Reshaping an antibody against a Rap1a immunity protein

Our target was a Rap1a immunity protein domain-containing protein from Alphaproteobacteria: MAALAMTSASAASATNLNAGYVLDKMNNDQMVSYVSGVVEGLAYARFLKDRPSEDGMNCFYGWYDKLDKQGWTKMEAWFRRHEDKPVGVLLHVLIKKECGE

The starting binder was an antibody Fv, with heavy and light variable domains: VH: EVHLLESGGNLVQPGGSLRLSCAASGFTFRLFAMSWVRQAPGKGLEWVSGVGGLIGLTDYADAVKGRFTITRDNSKNTLYLQMNSLRAEDTAIYYCAKMLFMLLLGWFSSWGQGTLVTVSS VL: DIQMTQSPSSLSASVGDRVTITCQASQDISNWLAWYQQKPGKAPELRIYDASYLQTGVPSRFSGSGSGTDFTFTISSLQPEDIATYYCQQYASLPLTFGPGTKVDIK

In silico complex, binder last:
Amino acid sequence: MAALAMTSASAASATNLNAGYVLDKMNNDQMVSYVSGVVEGLAYARFLKDRPSEDGMNCFYGWYDKLDKQGWTKMEAWFRRHEDKPVGVLLHVLIKKECGE
Amino acid sequence: EVHLLESGGNLVQPGGSLRLSCAASGFTFRLFAMSWVRQAPGKGLEWVSGVGGLIGLTDYADAVKGRFTITRDNSKNTLYLQMNSLRAEDTAIYYCAKMLFMLLLGWFSSWGQGTLVTVSS
Amino acid sequence: DIQMTQSPSSLSASVGDRVTITCQASQDISNWLAWYQQKPGKAPELRIYDASYLQTGVPSRFSGSGSGTDFTFTISSLQPEDIATYYCQQYASLPLTFGPGTKVDIK
Repeated sequence: MAALAMTSASAASATNLNAGYVLDKMNNDQMVSYVSGVVEGLAYARFLKDRPSEDGMNCFYGWYDKLDKQGWTKMEAWFRRHEDKPVGVLLHVLIKKECGE
Repeated sequence: EVHLLESGGNLVQPGGSLRLSCAASGFTFRLFAMSWVRQAPGKGLEWVSGVGGLIGLTDYADAVKGRFTITRDNSKNTLYLQMNSLRAEDTAIYYCAKMLFMLLLGWFSSWGQGTLVTVSS
Repeated sequence: DIQMTQSPSSLSASVGDRVTITCQASQDISNWLAWYQQKPGKAPELRIYDASYLQTGVPSRFSGSGSGTDFTFTISSLQPEDIATYYCQQYASLPLTFGPGTKVDIK
């Protein structure tokens, strides 16, 4: 059961949607939408942890604002160094460096 | 601090058009969902329309679909509501509201003081 | 669309009284409910979010409870500055919808 399920759709989907896929297979609109969705999820999770404080969530949003203004170059370089890793993991590493846990 | 200032409310005839503006400051405007909420004289609050941050997905209350268009200009930190084919029941104070999140599902953390739209012959 | 109702539509109470307002949703909205206070001639202000969490700076005499379809907003000891209309709002689905409001006055 698990082996068949893992060789079908779910294993292929999880493996294929990594930092390399984002860099090589997504156009700009797709990449922006995907990264925005991941950041929104991380920011919301931080709010749930910190509420009623909004400071952590707003730091995550602030981090994303800086990324967007800088033309994404630092994120792209980070993704290129870690093409096989999940995007959420890689983004969270960068955000934690600025915003803490 | 968050500051929202609506303008453009006026007296218009039924069938007329009007454009509302909301000047925003004190936060990174382009990151947050924004909404228009209206209140007819002596009545309750009604959500009219919203637009998401960054991706910019929009949605509308049924009563205004096809007649109203929400837009935002992130370079000017300004939210707009283009109102066409106005009806008497559109008479209300229109509030600009900042949502806490980037997406439209949430609560309104900050409100402007409102601008009055009156639709009458 | 999720319809919200409130009870009572209005009430009068004395300073110091416990005031209770209820809000019902037409379907399960989990805890995705906010409460607003609107003083006469002013814009609404957020008081409670996620059914029971006080917004920063809100006095502790305000509280909220409930989940699913039935929600309660309570002022433990009514003060003169609490004269307002109170609205619930769901954010479980679009369109966002408000209750019709409860007007609170002092006797």

The site was mostly helical. It offered the antibody a hydrophobic surface built from Tyr44, Phe47, Met57, Tyr61 and Tyr64, along with the acidic Glu40 and Asp65 and, in a loop, the basic Arg51. All three heavy-chain CDR loops touched the target, while the light chain reached Phe47 and Arg51. Numbering runs sequentially along each chain, without an antibody scheme.

Every structure and change in binding you will meet here came from computation, not experiment. Each trial was made on the best design so far, which I will call the baseline.

The first trial, heavy M102Y, seemed to diminish predicted affinity. Heavy Met102, in CDR-H3, had rested against the target's Tyr61 and Tyr64, but with tyrosine the complex could not be placed reliably. Perhaps a rigid ring with a polar tip could not fit where a flexible, nonpolar chain had. The starting design remained the baseline.

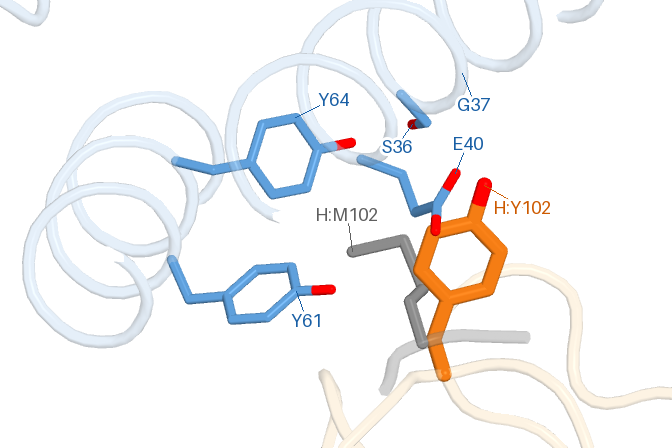
Heavy M102Y, with the old side chain in gray, the new one in orange, and target Ser36, Gly37, Glu40, Tyr61 and Tyr64 in blue. In every panel, a dashed line is a polar contact in that particular model; the discussion ignores those that don't recur across predictions.

Next door, the heavy F101G variant was predicted to bind more tightly than the baseline. Phenylalanine had packed against the target's Tyr44, Phe47 and Met57, whereas glycine only grazed Glu40 and Tyr44. Around it, the contacts shifted. Heavy Met102 traded Tyr61 for Tyr44, heavy Leu54 reached Tyr61, light Tyr49 met Arg51, and heavy Leu100 let go of Phe47. Removing the side chain may have let the loop settle differently and seat its neighbors better. This became the baseline.

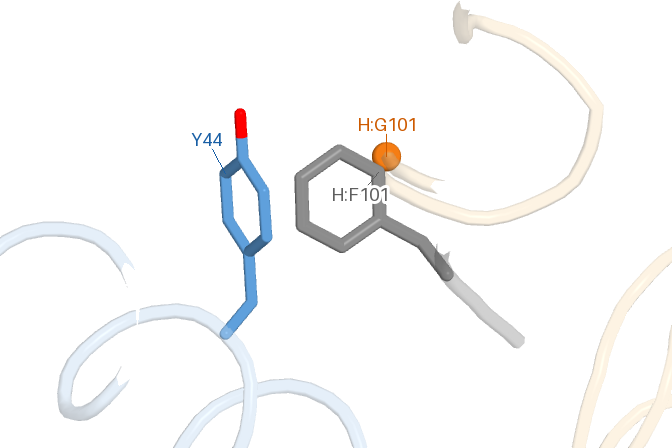
Heavy F101G near target Tyr44, with the old binder laid onto the new pose.

After heavy L100F, heavy L103F and light D50E together, the modelled grip was about as tight as the baseline's. Heavy Phe100 extended leucine's contact with the target's Met57 to Phe47 and Glu54. Heavy Phe103 kept a backbone hydrogen bond to Glu40 and also leaned on it, while light Glu50 preserved the salt bridge to Arg51. The extra contact brought no net gain, and none of the three was kept.

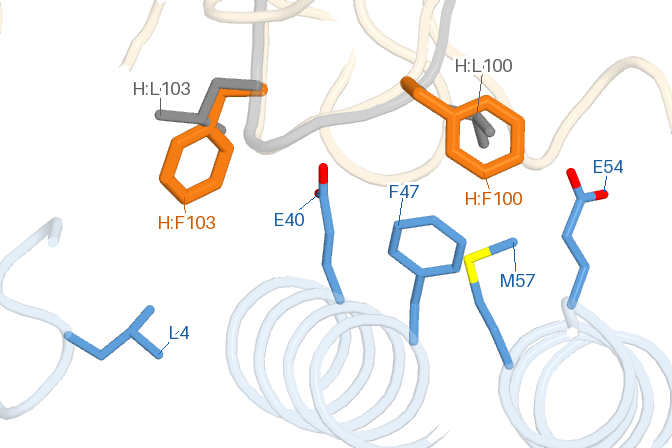
Heavy L100F and L103F near target Glu40, Phe47, Glu54 and Met57.

Heavy L103F by itself appeared to leave predicted affinity intact, so the baseline stood. Again the ring added packing against the target's Glu40. A backbone hydrogen bond can survive a change of side chain, and a charged glutamate presumably offered a phenyl ring little reward.

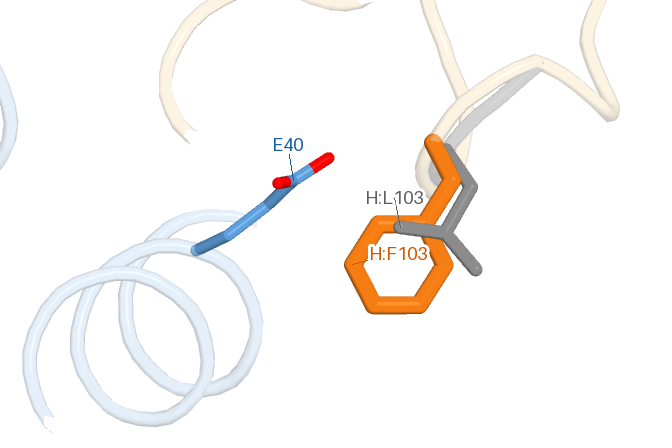
Heavy L103F beside target Glu40.

In CDR-H1, the heavy F32H variant was expected to bind about as tightly as the baseline. Histidine lay against the target's Tyr61 as phenylalanine had, although heavy Leu54 lost touch with that tyrosine. A smaller, more polar ring apparently sufficed, but it was not adopted.

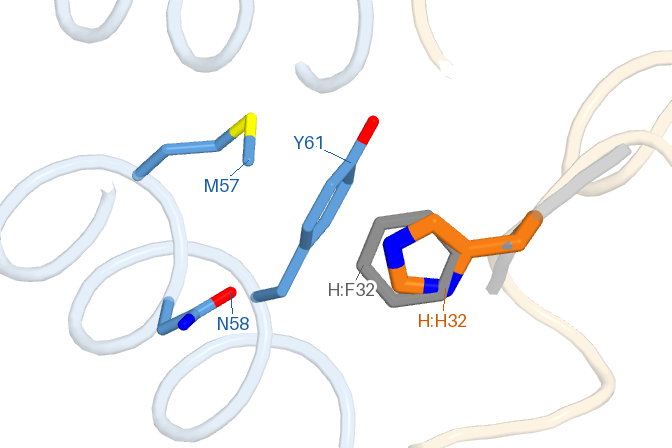
Heavy F32H near target Met57, Asn58 and Tyr61.

With heavy F32I, the computed hold on the target again matched the baseline's. Isoleucine also packed on Tyr61. Heavy Leu31 picked up Tyr64 and heavy Leu100 regained Phe47, while heavy Leu54 lost Tyr61. So this position did not seem to need an aromatic ring, though phenylalanine stayed.

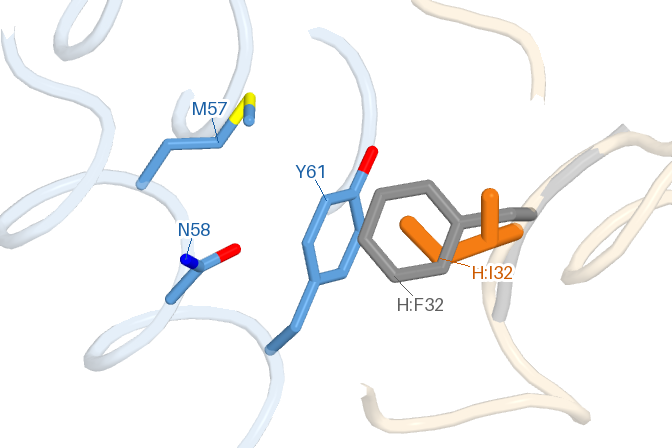
Heavy F32I near target Met57, Asn58 and Tyr61.

Combining heavy F32Y with light S30Y and N31D seemed to leave predicted affinity where it was. Heavy Tyr32 kept the Tyr61 contact and added a hydrogen bond to the target's Asn58. Neither light-chain position engaged the target steadily, before or after. The new bond may only have replaced one to water, and the set was dropped.

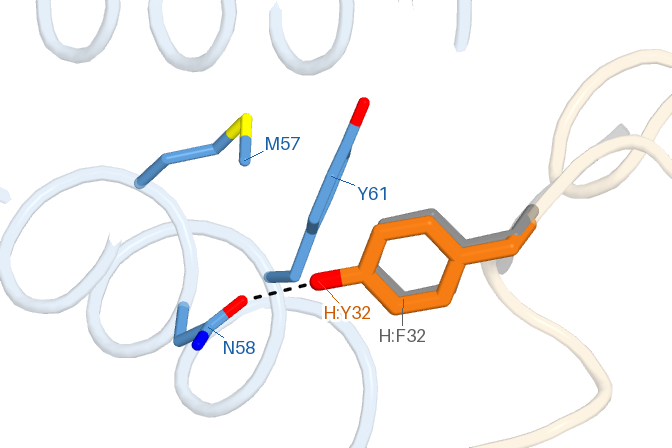
Heavy F32Y near target Met57, Asn58 and Tyr61.

Taken alone, the light Y53F variant was predicted to bind as well as the baseline. This CDR-L2 tyrosine had both packed on the target's Arg51 and hydrogen-bonded to it, and phenylalanine kept only the packing. That suggested the hydroxyl contributed little. The baseline was unchanged.

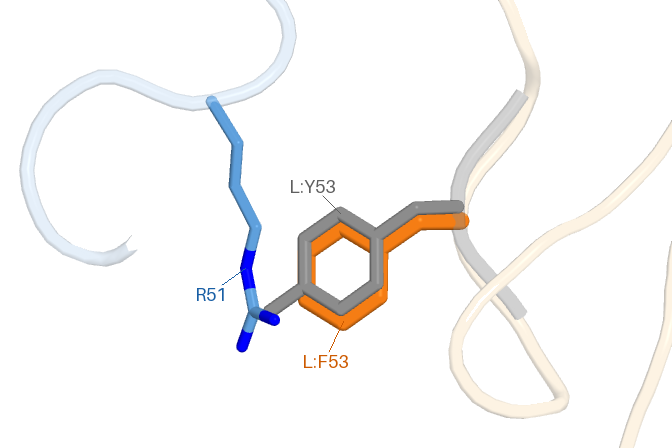
Light Y53F beside target Arg51.

After heavy G101A, the modelled binder held on far more loosely than the baseline. Glycine had just brushed the target's Glu40 and Tyr44, and alanine yielded no dependable pose. Why should a methyl group hurt where phenylalanine had once fitted? Possibly it disrupted the arrangement glycine allowed without supplying the ring's packing. Glycine was retained.

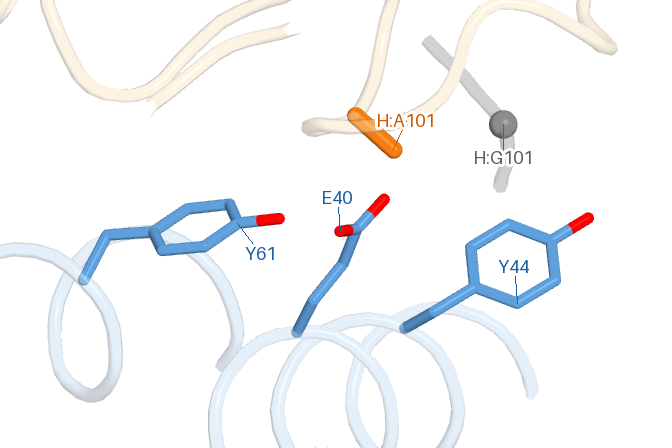
Heavy G101A laid onto the earlier design's pose, near target Glu40, Tyr44 and Tyr61.

Back in CDR-H1, heavy L31S seemed to enhance predicted affinity. Serine touched the target's Tyr61 just as leucine had, and heavy Ile55, in CDR-H2, now packed on Ser36. A small polar residue may have suited this spot near the acidic Asp65, or made room for the adjacent loop to approach. It joined the baseline.

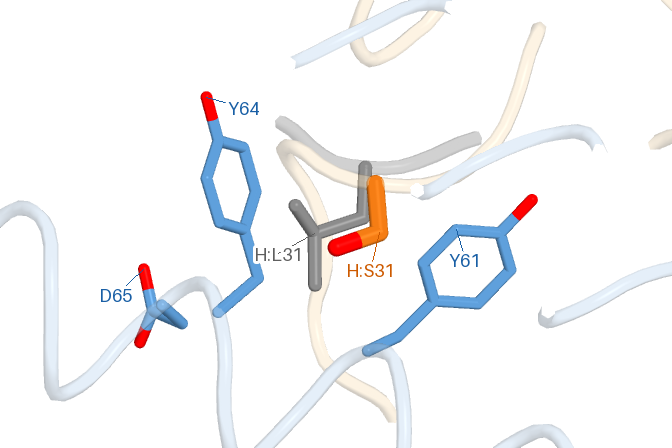
Heavy L31S near target Tyr61, Tyr64 and Asp65.

On its own, the heavy L103R variant was expected to bind about as tightly as that new baseline. Where leucine had made a backbone hydrogen bond to the target's Glu40, arginine formed a salt bridge. The charges matched, but the cost of pulling them out of water may have cancelled the benefit. The baseline stayed.

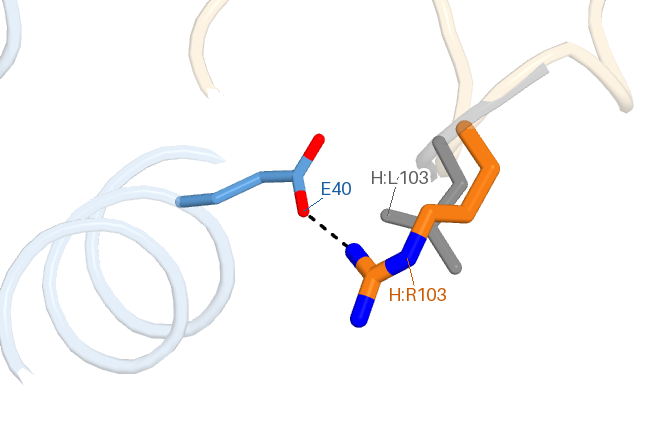
Heavy L103R beside target Glu40.

After heavy L57I, heavy L103R and light N31D together, the binder was predicted to hold on more tightly than the baseline. Heavy Arg103 again bridged to the target's Glu40, while the other two positions made no steady contact with either their old or new residues. Since arginine alone had changed little, the contacts did not explain the gain, and no single substitution could take the credit. All three were carried forward.

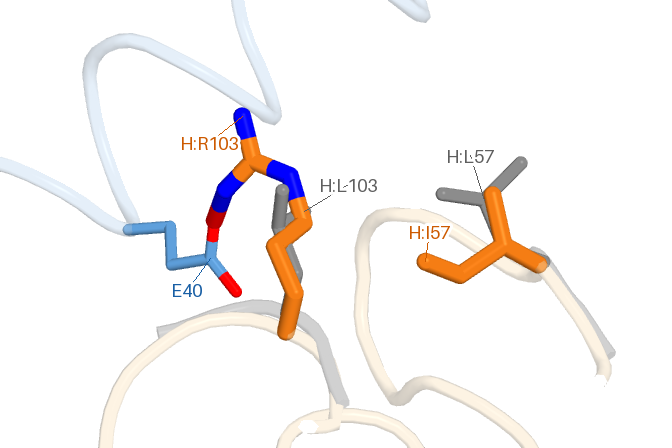
Heavy L103R and L57I, with target Glu40.

Heavy M102Q appeared to diminish predicted affinity sharply. Methionine had by now been packing against the target's Glu40 and Tyr44, and glutamine left no trustworthy pose. The two are similar in size, so burying a polar amide was a plausible problem. Together with the earlier tyrosine, this suggested a need for a slender, nonpolar side chain. Methionine remained.

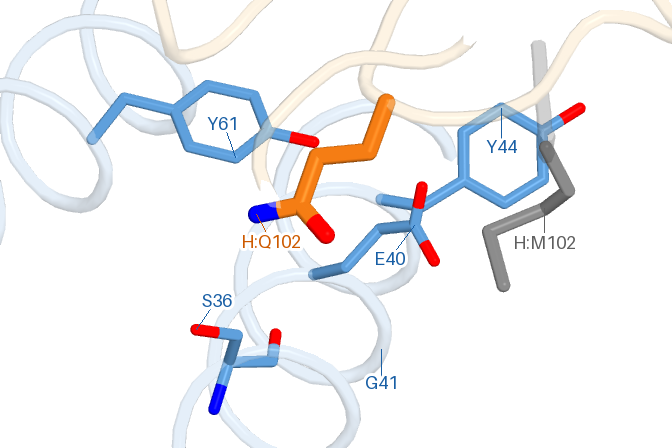
Heavy M102Q laid onto the earlier design's pose, near target Ser36, Glu40, Gly41, Tyr44 and Tyr61.

The variant combining heavy S31N with light D50Y and Y53L was computed to bind far less tightly than the baseline. Heavy Ser31 had touched the target's Tyr61, while light Asp50 and Tyr53 had held Arg51. With all three replaced, no convincing complex emerged. Losing both the negative charge and the ring beside that arginine could have been costly, but the effects could not be separated. The set was discarded.

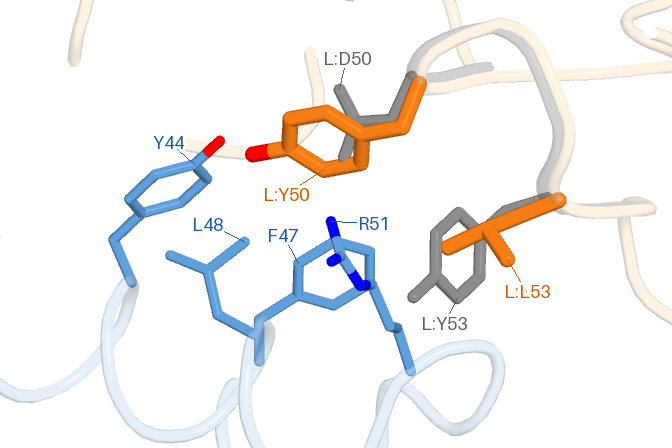
Light D50Y and Y53L laid onto the earlier design's pose, near target Tyr44, Phe47, Leu48 and Arg51.

After heavy R30G, the modelled hold was about as tight as the baseline's. Arginine had formed a salt bridge with the target's Asp65 and a hydrogen bond to the backbone of Tyr64, and glycine made no lasting contact. Those bonds may have been worth little in competition with water. With nothing gained, arginine stayed.

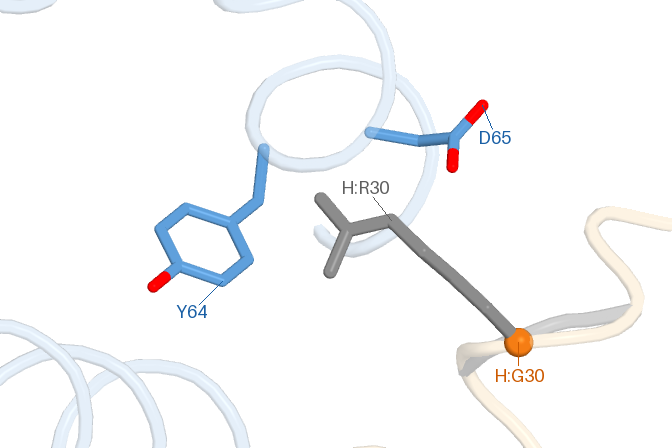
Heavy R30G near target Tyr64 and Asp65.

The best design overall therefore carried heavy L31S, L57I, F101G and L103R, plus light N31D: VH: EVHLLESGGNLVQPGGSLRLSCAASGFTFRSFAMSWVRQAPGKGLEWVSGVGGLIGITDYADAVKGRFTITRDNSKNTLYLQMNSLRAEDTAIYYCAKMLGMRLLGWFSSWGQGTLVTVSS VL: DIQMTQSPSSLSASVGDRVTITCQASQDISDWLAWYQQKPGKAPELRIYDASYLQTGVPSRFSGSGSGTDFTFTISSLQPEDIATYYCQQYASLPLTFGPGTKVDIK

It was predicted to bind far better than the starting antibody, although confidence in its interface was only moderate.

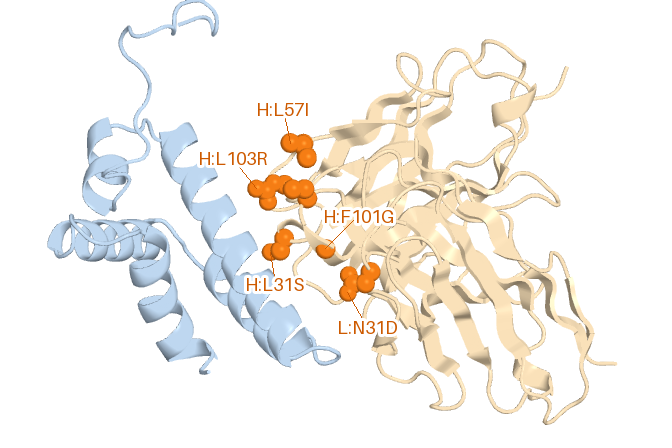
The whole final complex, with the target in pale blue, the binder in pale orange, and side chains that differ from the start as orange spheres.

So what does this target want from a binder? The predictions favored a CDR-H3 with glycine at heavy 101 and methionine at heavy 102, against the target's Glu40 and Tyr44. Hydrophobic side chains surrounded that core: heavy Leu100 on Met57, heavy Trp107 and light Tyr49 on Phe47, heavy Leu54 on Val39, Tyr61 and Tyr64, and heavy Ile55 on Ser36 and Gly37. Beside Tyr61, serine was favored over leucine at heavy 31, while heavy 32 accepted several rings or isoleucine. Arg51 was well served by an acid at light 50 and an aromatic ring at light 53.

The predictions argued against alanine at heavy 101 and tyrosine or glutamine at heavy 102 and, less certainly, against replacing that acid and ring together. They gave little reason to chase individual polar bonds, since adding a salt bridge at heavy 103 or removing one at heavy 30 hardly changed the expected binding.